# Editing a minibinder against RecO

The target was the DNA recombination and repair protein RecO from Mycoplasmopsis meleagridis, possibly a single domain of it: MAEKIEKVILLEIFPYRENSNDAIIKVMNNRKIFSLLARGINKTKSKNRANLQLGCLVEIEYFKARMSNRLSKLKRATLLTQLNYKKVELIKFINKIILFLLAFENLNTKFIYREYIRILKSINSLSASQFHFTKTYLVTKLFRPFGIEPNFYSCHVCFKKNNIAYFNFTGGGYECTEHNDNNFISSKVLELIYFSYHSYDNYIKKTDIISDEFIYRNYLMFLDANGILITWDKVSYSSIKKGE

The starting design was a 72-residue helical minibinder: MSKEREKIREKFLKELSKISKKSGVDFRKSFAQLAPELQDELLDMVAEGKIQEAVEKLAELFGLEEALRRAR

A model of the two together, with the target as the first chain:
């Protein structure tokens, strides 16, 4: 077995067997979601259990299984971020975000892993409205992995960056005055759309409830048109459904 | 963990097992996933005789209020 050390986001802890001190943990690194056997973590004096906190960044040391039919085994966990567990609304928000992150099972996780770590840096200071702004930002991280990324850089028809007048939520992205078919979005909202994809910090700082709701609903409609449904608020036995 | 504390934990886990069977949602998993500090808060409530309030708080933290209501 090869010993590995890496930083992961903890997504799930579930019992391995009913009357066991062991658990299966599900984690996300910068490439994928995978599972590990965590022996003895339900014991009263488990050092690893205190370091395995849902939605947090954790450094894990583990033995990678050589055979595909065997689970890798956790050796040691070190908690790298801490949530303010006294903020009930934050814990509820994190549990919703975990359901979203689990949708990246069988997808490349490079960008969502990086962006979630960025969000963790300020997570304990977010206001209630900023939770929803964060959801809008996270939704855009599905576009590239699912192969439906709109053009957030320039007009999707001519690739010029000037005279942007519209954002086509049906899949094209930005449109200039020569290609917008007389459709218009205000320059304020066009800038917020830019930040919703490119800059978490600017989006959180500059957006507002009305603009955020407009952008979010249009992103959800776009995802739905592509058969992708986001389930923030329910325990689901399916990750993301494609339309049939 | 003291013997008394382990008895309180076992009592709560038995209640969660009953609710899980009635609701079809695994409330024991939800409890196991809580940070130790939050687990201790719920167990303190159980020790004070507030077992149903502890179940309600656990459900709130995971968005399981509807599942809990259906188990009643």
């Amino acid at each position: 077995m090869a010993e590995k050390i890496e930083k992961v986001i903890l997504l799930e802890i579930f019992p391995y067997r009913e009357n066991s001190n062991d658990a299966i943990i599900k984690v996300m690194n910068n490439r994928k979601i995978f599972s590990l056997l965590a022996r003895g973590i339900n014991k009263t004096k488990s050092k690893n259990r205190a370091n395995l906190q849902l939605g947090c960044l954790v450094e894990i040391e583990y033995f990678k299984a050589r055979m595909s039919n065997r689970l890798s085994k956790l050796k040691r966990a070190t908690l790298l971020t801490q949530l303010n567990y006294k903020k009930v609304e934050l814990i509820k928000f994190i549990n919703k975000i975990i359901l979203f992150l689990l949708a990246f099972e069988n997808l490349n996780t490079k960008f969502i892993y990086r962006e979630y770590i960025r969000i963790l840096k300020s997570i304990n200071s977010l206001s209630a409205s900023q939770f929803h702004f964060t959801k809008t930002y996270l939704v855009t991280k599905l576009f590239r992995p699912f192969g439906i990324e709109p053009n957030f850089y320039s007009c999707h028809v001519c690739f010029k960056k000037n005279n942007i007048a519209y954002f086509n939520f049906t899949g094209g992205g930005y449109e200039c005055t020569e290609h917008n078919d007389n459709n218009f979005i205000s320059s304020k909202v066009l800038e917020l759309i830019y930040f919703s994809y490119h800059s978490y910090d600017n989006y959180i700082k500059k957006t507002d409830i009305i603009s955020d709701e407009f952008i979010y609903r249009n992103y959800l409609m776009f995802l739905d048109a592509n058969g992708i449904l986001i389930t923030w608020d329910k325990v689901s036995y399916s990750s993301i459904k494609k339309g049939e | 963990m003291s013997k008394e504390r382990e008895k309180i934990r076992e009592k709560f886990l038995k209640e969660l097992s009953k609710i899980s069977k009635k609701s079809g949602v695994d409330f024991r998993k939800s409890f196991a996933q809580l940070a130790p500090e939050l687990q201790d808060e719920l167990l303190d409530m159980v020790a004070e005789g507030k077992i149903q309030e502890a179940v309600e708080k656990l459900a709130e933290l995971f968005g399981l209020e509807e599942a809990l209501r259906r188990a009643r």

The site on the target comprised a strand from E12 to P15, the loop residues N42, Q53, L54 and Y85, and the helical residues R49, A50, V88, I91, K92 and N95. The binder met the strand with helix 2, R49 with the end of that helix and the following loop, and the region from Y85 to N95 with helices 3 and 4.

All structures and outcomes here were computed, and none was measured. Edits always refer to the binder, and each variant was compared with its parent, the best design up to that point.

## Helix 4 and its neighbours

Once L38V+L61Q was made, the predicted interaction with the target was undermined. Both leucines had rested against target I91, with L38 also reaching target Y85 and L61 forming a backbone hydrogen bond to target N95. The variant could not be placed reliably. A shorter valine and a polar glutamine may have weakened this hydrophobic cluster, though their effects were not separated.

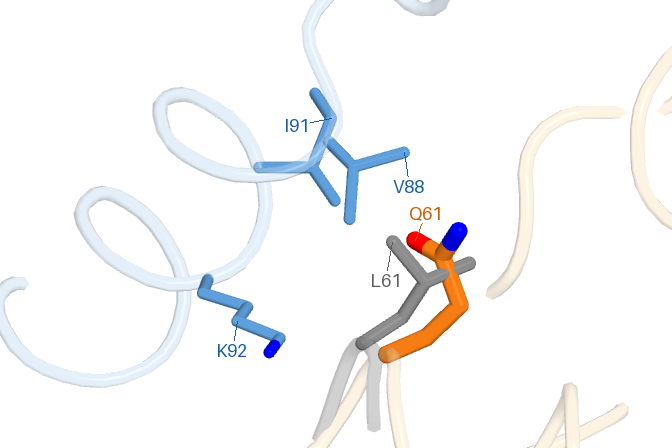
L61Q beside target V88, I91 and K92, with the old side chain gray, the new one orange and the target's residues blue. These views use one predicted model apiece and draw its polar contacts as dashes; the text goes by what most predictions agree on, which may be fewer bonds.

The I51E variant's affinity was estimated to be lower than the parent's. Binder I51, in helix 4, had no consistent contact with the target, and the variant's binding geometry was uncertain. Replacing a hydrophobic residue with a charge may have disturbed the binder's own fold.

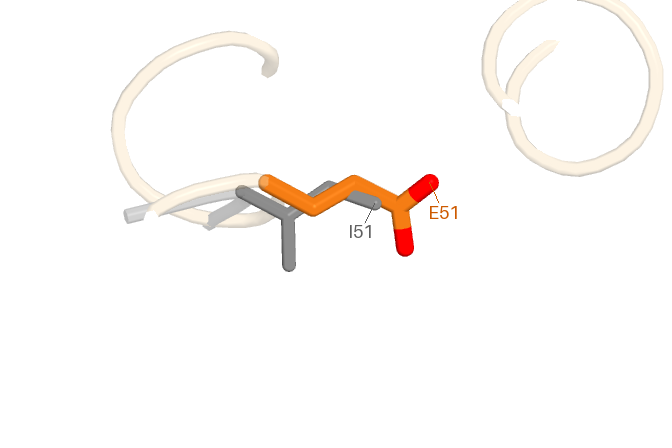
I51E, with no target residue near enough to be drawn.

Q33Y+E60G was expected to weaken the complex. In helix 2, binder Q33 had hydrogen-bonded to the backbone of target I13 and lain against target I13 and L54. In helix 4, binder E60 had formed a salt bridge with target K92. No dependable pose emerged for the variant. Tyrosine lacks the side-chain amide, while glycine has no charge and tends to destabilize helices, so either could have been responsible.

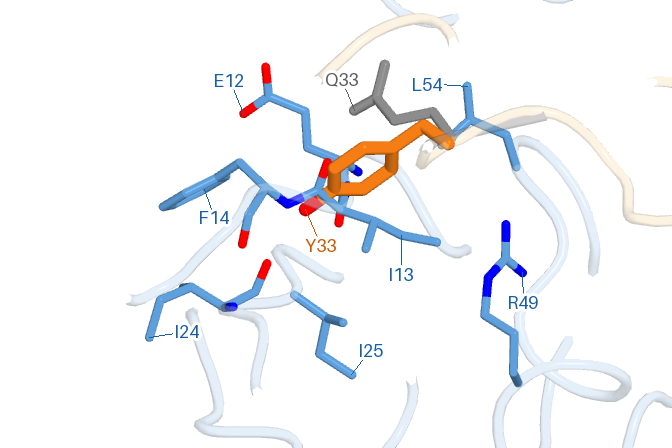
Q33Y laid onto the parent's pose, among target E12, I13, F14, R49 and L54.

## Around the loop between helices 2 and 3

With A32F in the binder, predicted binding went up sharply. The alanine, late in helix 2, had offered only a backbone hydrogen bond to target R49. Phenylalanine kept that bond and settled among target I13, F14, P15, A23 and N42. The ring probably covered a largely nonpolar patch that a methyl group could not reach. This variant became the parent.

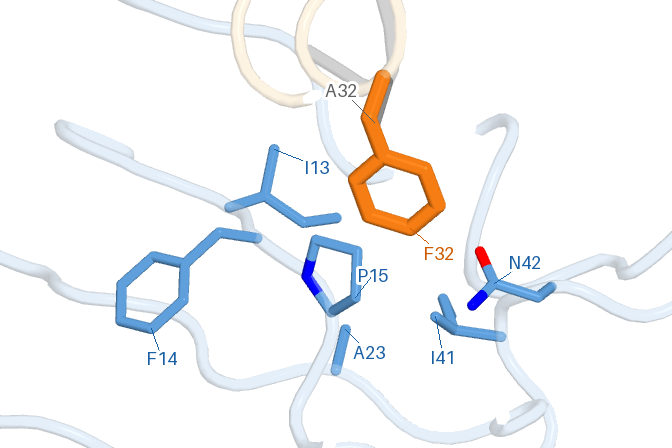
A32F among target I13, F14, P15, A23, I41 and N42.

Against the new parent, L34D+A35F likely lost on binding. Loop position 34 kept its backbone hydrogen bond to target R49. Binder A35 had touched target Y85, and phenylalanine extended that contact to target Q53, L83 and I91. The broader contact did not explain the loss, which may have come from strain around the ring or from removing the leucine.

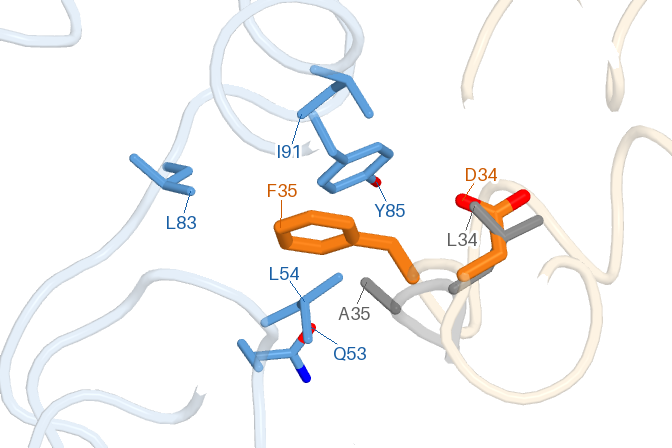
L34D+A35F near target Q53, L54, L83, Y85 and I91.

Once L38E+E60Q was made, the modelled interaction was severely undermined, and the binder's placement became uncertain. Glutamate put a charge where leucine had met target Y85 and I91, and glutamine could not retain the salt bridge to target K92. Both were plausible costs.

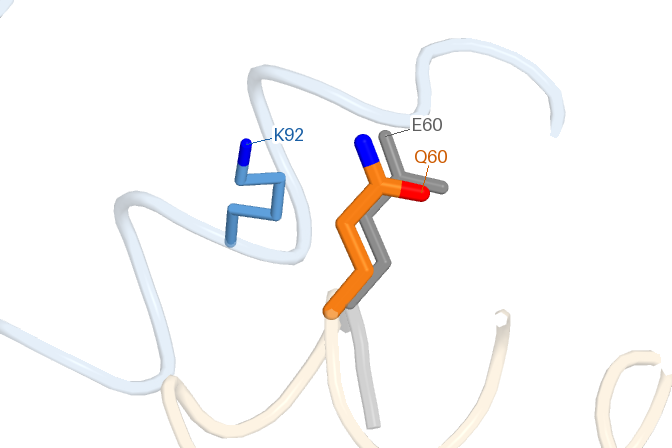
E60Q beside target K92.

The K29V+P36F variant's affinity was estimated to be far below the parent's. Binder K29 had paired with target E12 and leaned on target F14, while P36, at the start of helix 3, had grazed target R49 and A50. With no trustworthy pose, the cause could only be inferred: valine removed the salt bridge, and losing proline may have loosened the entry into the helix.

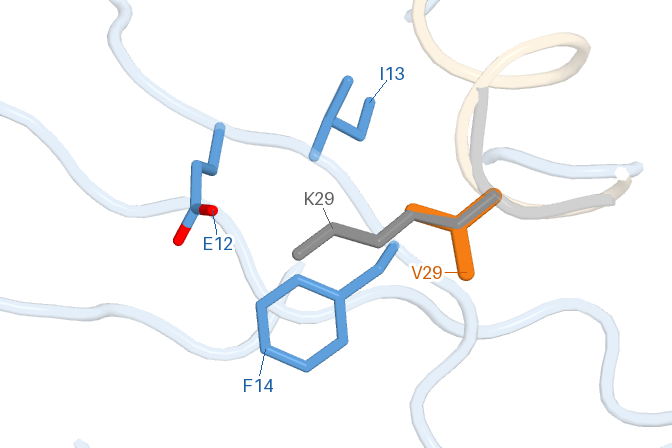
K29V laid onto the parent's pose, beside target E12, I13 and F14.

Q33N was expected to leave the complex about as strong as before. The shorter amide still hydrogen-bonded to the backbone of target I13 and lay against target I13 and L54, although binder F32 lost touch with target F14. Either amide apparently served in this background, and the parent was retained.

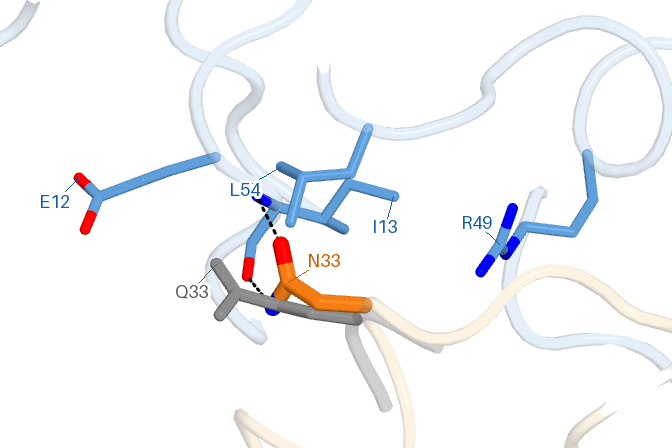
Q33N near target E12, I13, R49 and L54.

## Helix 3 and target Y85

With E37I+E60D, predicted binding rose substantially. Binder E37 had only brushed target Y85, whereas isoleucine sat against it, a suitable pairing of a nonpolar side chain with an aromatic one. Aspartate at 60 kept the contact and salt bridge with target K92 but no longer came close to the like charge of target E89. Better packing and less repulsion may both have helped, and both edits were carried forward.

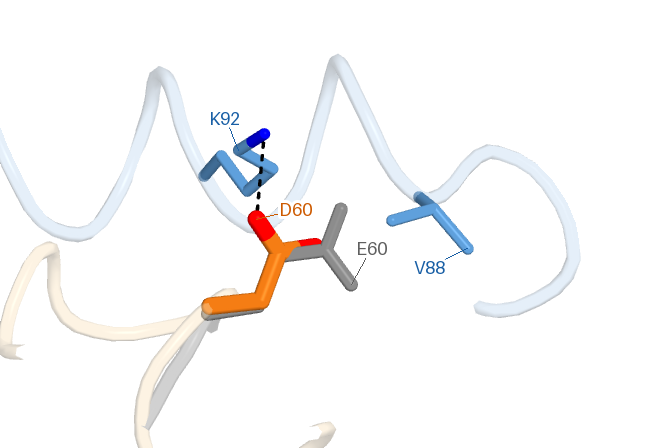
E60D beside target V88 and K92.

Against that parent, I37E+E66K likely lost on binding. The restored glutamate still lay against target Y85, but binder A35 lost contact with that tyrosine and P36 with target R49. Position 66, in helix 5, had no lasting target contact with either charge. This was consistent with isoleucine helping to seat the nearby loop, though an indirect effect of E66K remained possible.

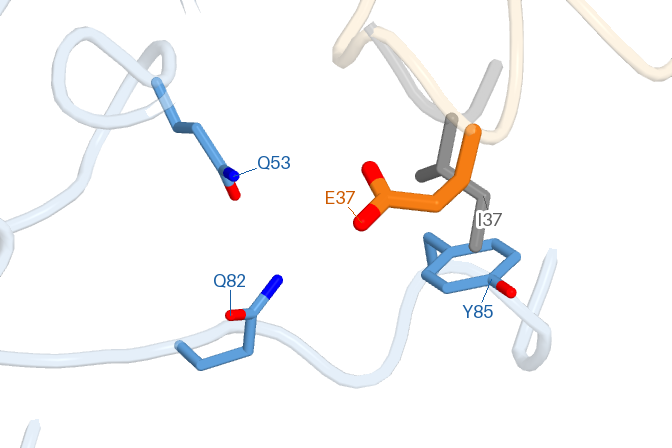
I37E near target Q53, Q82 and Y85.

Once I37L+Q39M was made, the computed interaction was greatly weakened. Leucine only skimmed target Y85, methionine at 39 was as marginal to target R49 as glutamine had been, and binder P36 slipped off R49. Shape may have mattered at 37 as well as hydrophobicity, but the edit was not tested alone.

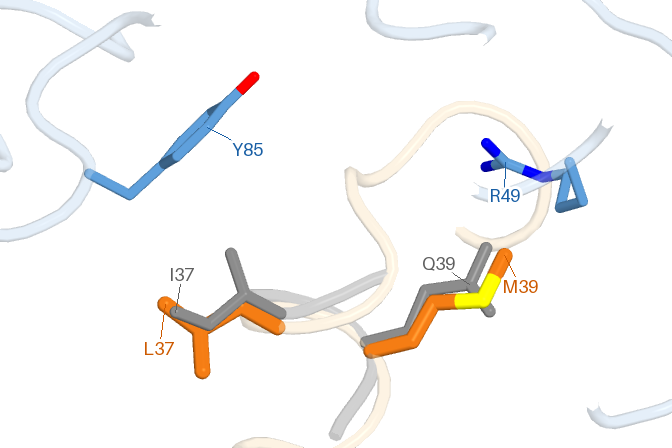
I37L+Q39M with target R49 and Y85.

## The contacts of helices 2 and 4

The S30K+Q33N variant's affinity was estimated to be higher than the parent's. Neither serine nor lysine at 30 held a contact with the target, and N33 reproduced the glutamine's hydrogen bond to the target I13 backbone and its contacts with target I13 and L54. The contacts therefore did not account for the gain. Lysine favors helices more than serine does, but Q33N might also have behaved differently in this newer background. Both edits entered the parent.

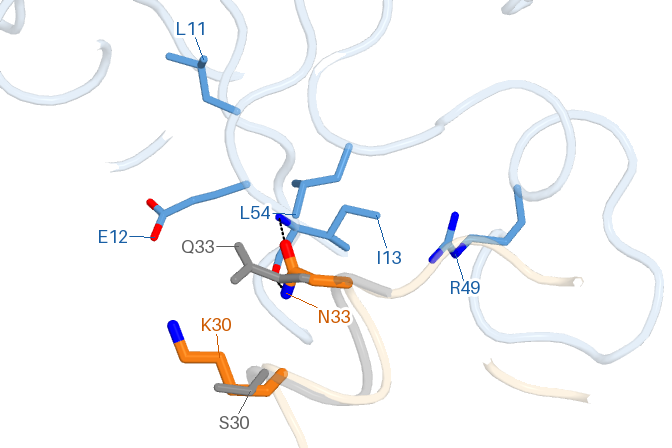
S30K+Q33N near target L11, E12, I13, R49 and L54.

L61T was expected to weaken the complex. Threonine preserved the backbone hydrogen bond to target N95 but gave up the leucine's contact with target I91. Binder L38 also came away from I91, and D60 no longer nestled against target K92. This single edit suggested that the long nonpolar side chain at 61 supported its neighbours' contacts as well as its own.

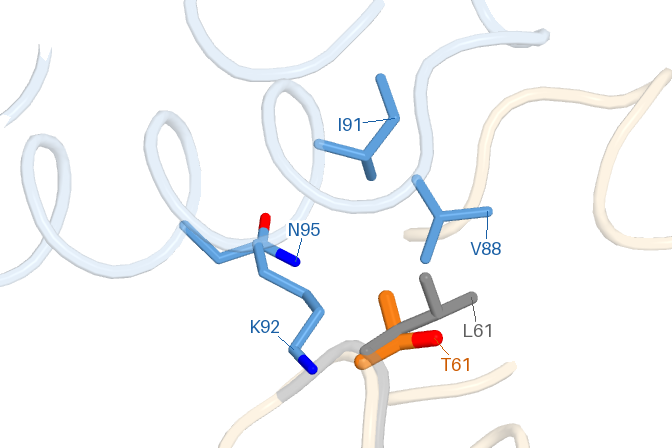
L61T among target V88, I91, K92 and N95.

With E6Y+F62L, predicted binding fell steeply. Position 6, in helix 1, had no persistent target contact before or after. Binder F62 had rested on target N95, which leucine scarcely reached. Binder D60 lost its packing against target K92, and F32 traded target P15 for I13 and N42. Losing the ring may have shifted the whole binder, although E6Y could have contributed.

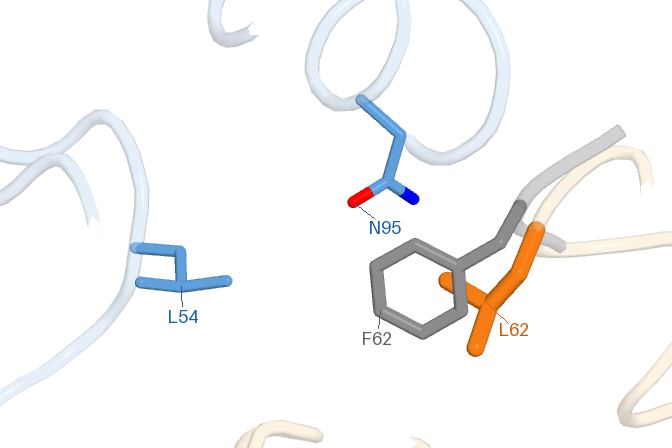
F62L with target L54 and N95.

## The loop and the end of helix 2

Against the parent, A35V+F62Y likely lost on binding by a wide margin. Valine kept the alanine's contacts with target Q53 and Y85, and tyrosine still met target N95. The losses lay elsewhere: binder I37 and L38 both left target Y85, and D60 lost its packing against target K92. Either added bulk could have displaced these neighbours.

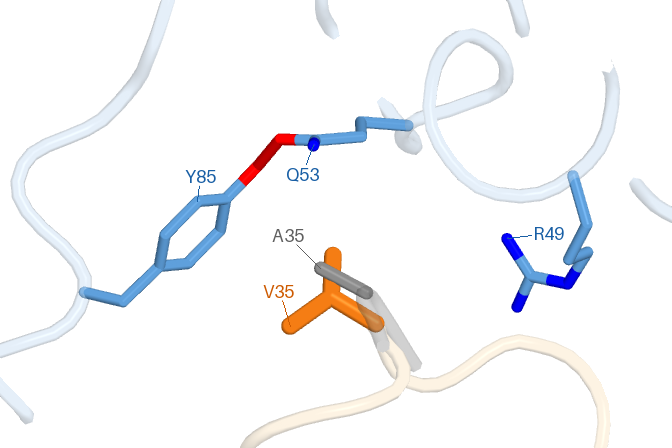
A35V with target R49, Q53 and Y85.

Once the reversion N33Q was made, the predicted interaction was undermined. Glutamine still touched target I13 but lost the hydrogen bond to its backbone and the contact with target L54. Binder K29 also lost its salt bridge to target E12, and new contacts from F32 to target I13, F14 and A23 did not compensate. Since the two amides had tied earlier, the preference for the shorter one seemed to depend on the surrounding edits.

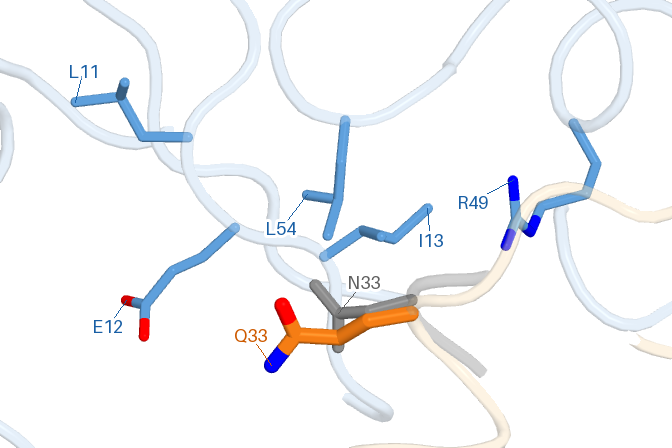
N33Q near target L11, E12, I13, R49 and L54.

With A35V alone, affinity was estimated to be far lower than the parent's. Valine retained target Q53 but lost target Y85, as did binder L38. This edit was thus enough for a large predicted loss without F62Y. Its branched side chain may have distorted the loop or held helix 3 away from the tyrosine.

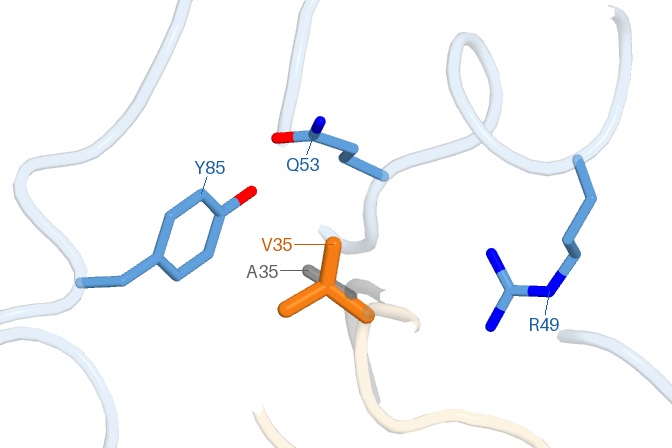
A35V on its own, beside target R49, Q53 and Y85.

N33Q+A35P was expected to weaken the complex considerably. Glutamine lay against target I13 and L54 but again lacked the hydrogen bond. Proline kept the contacts with target Q53 and Y85, while binder I37 lost Y85. The drop exceeded that for N33Q alone, suggesting that proline added a cost, perhaps by constraining the loop.

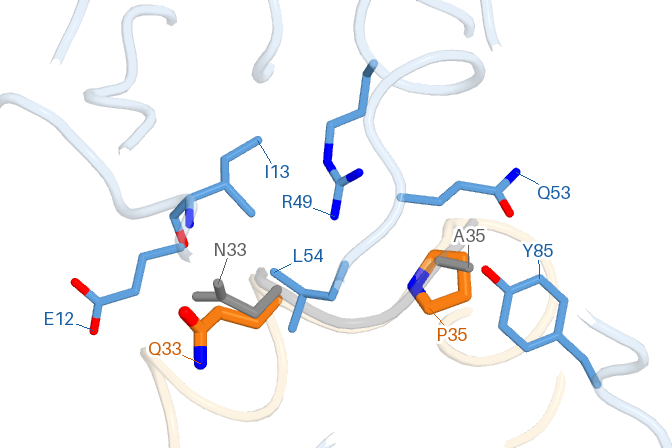
N33Q+A35P among target E12, I13, R49, Q53, L54 and Y85.

## The resulting design

The best design carried S30K+A32F+Q33N+E37I+E60D. It had a confidently modelled interface and was predicted to bind far better than the starting design.

Its sequence was: MSKEREKIREKFLKELSKISKKSGVDFRKKFFNLAPILQDELLDMVAEGKIQEAVEKLADLFGLEEALRRAR

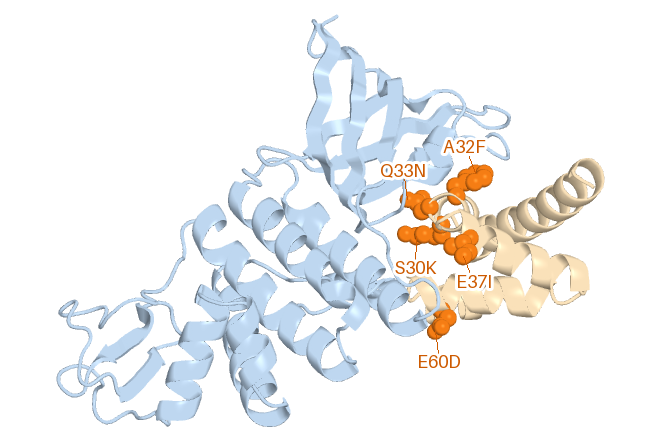
The final complex, with the target pale blue, the binder pale orange and the side chains that differ from the start as orange spheres.

## What RecO wants from a binder

Along the target strand, the predictions favored an aromatic ring at binder position 32, the only gain traced to an edit made alone. Its partners varied between designs, with target P15 remaining in the final one. They also favored a short amide at 33 to hydrogen-bond to the target I13 backbone, and the best design kept K29 opposite target E12. The backbone at binder positions 32 and 34 held target R49, with P36 alongside.

Around target Y85 and I91, the predictions favored alanine at binder position 35, isoleucine at 37 and leucines at 38 and 61. Beyond these, they favored an acid at 60 for target K92, with aspartate staying clear of target E89, and phenylalanine at 62 against target N95. The evidence for positions 29, 36, 37, 38, 60 and 62 came only from paired edits and was less certain.

The predictions argued against replacing A35, shortening the leucines or making them polar, removing either salt bridge, and putting a charge at binder I51. Extra contacts at one position did not ensure a predicted gain, and several losses coincided with neighbouring residues slipping off target Y85, I91 or K92.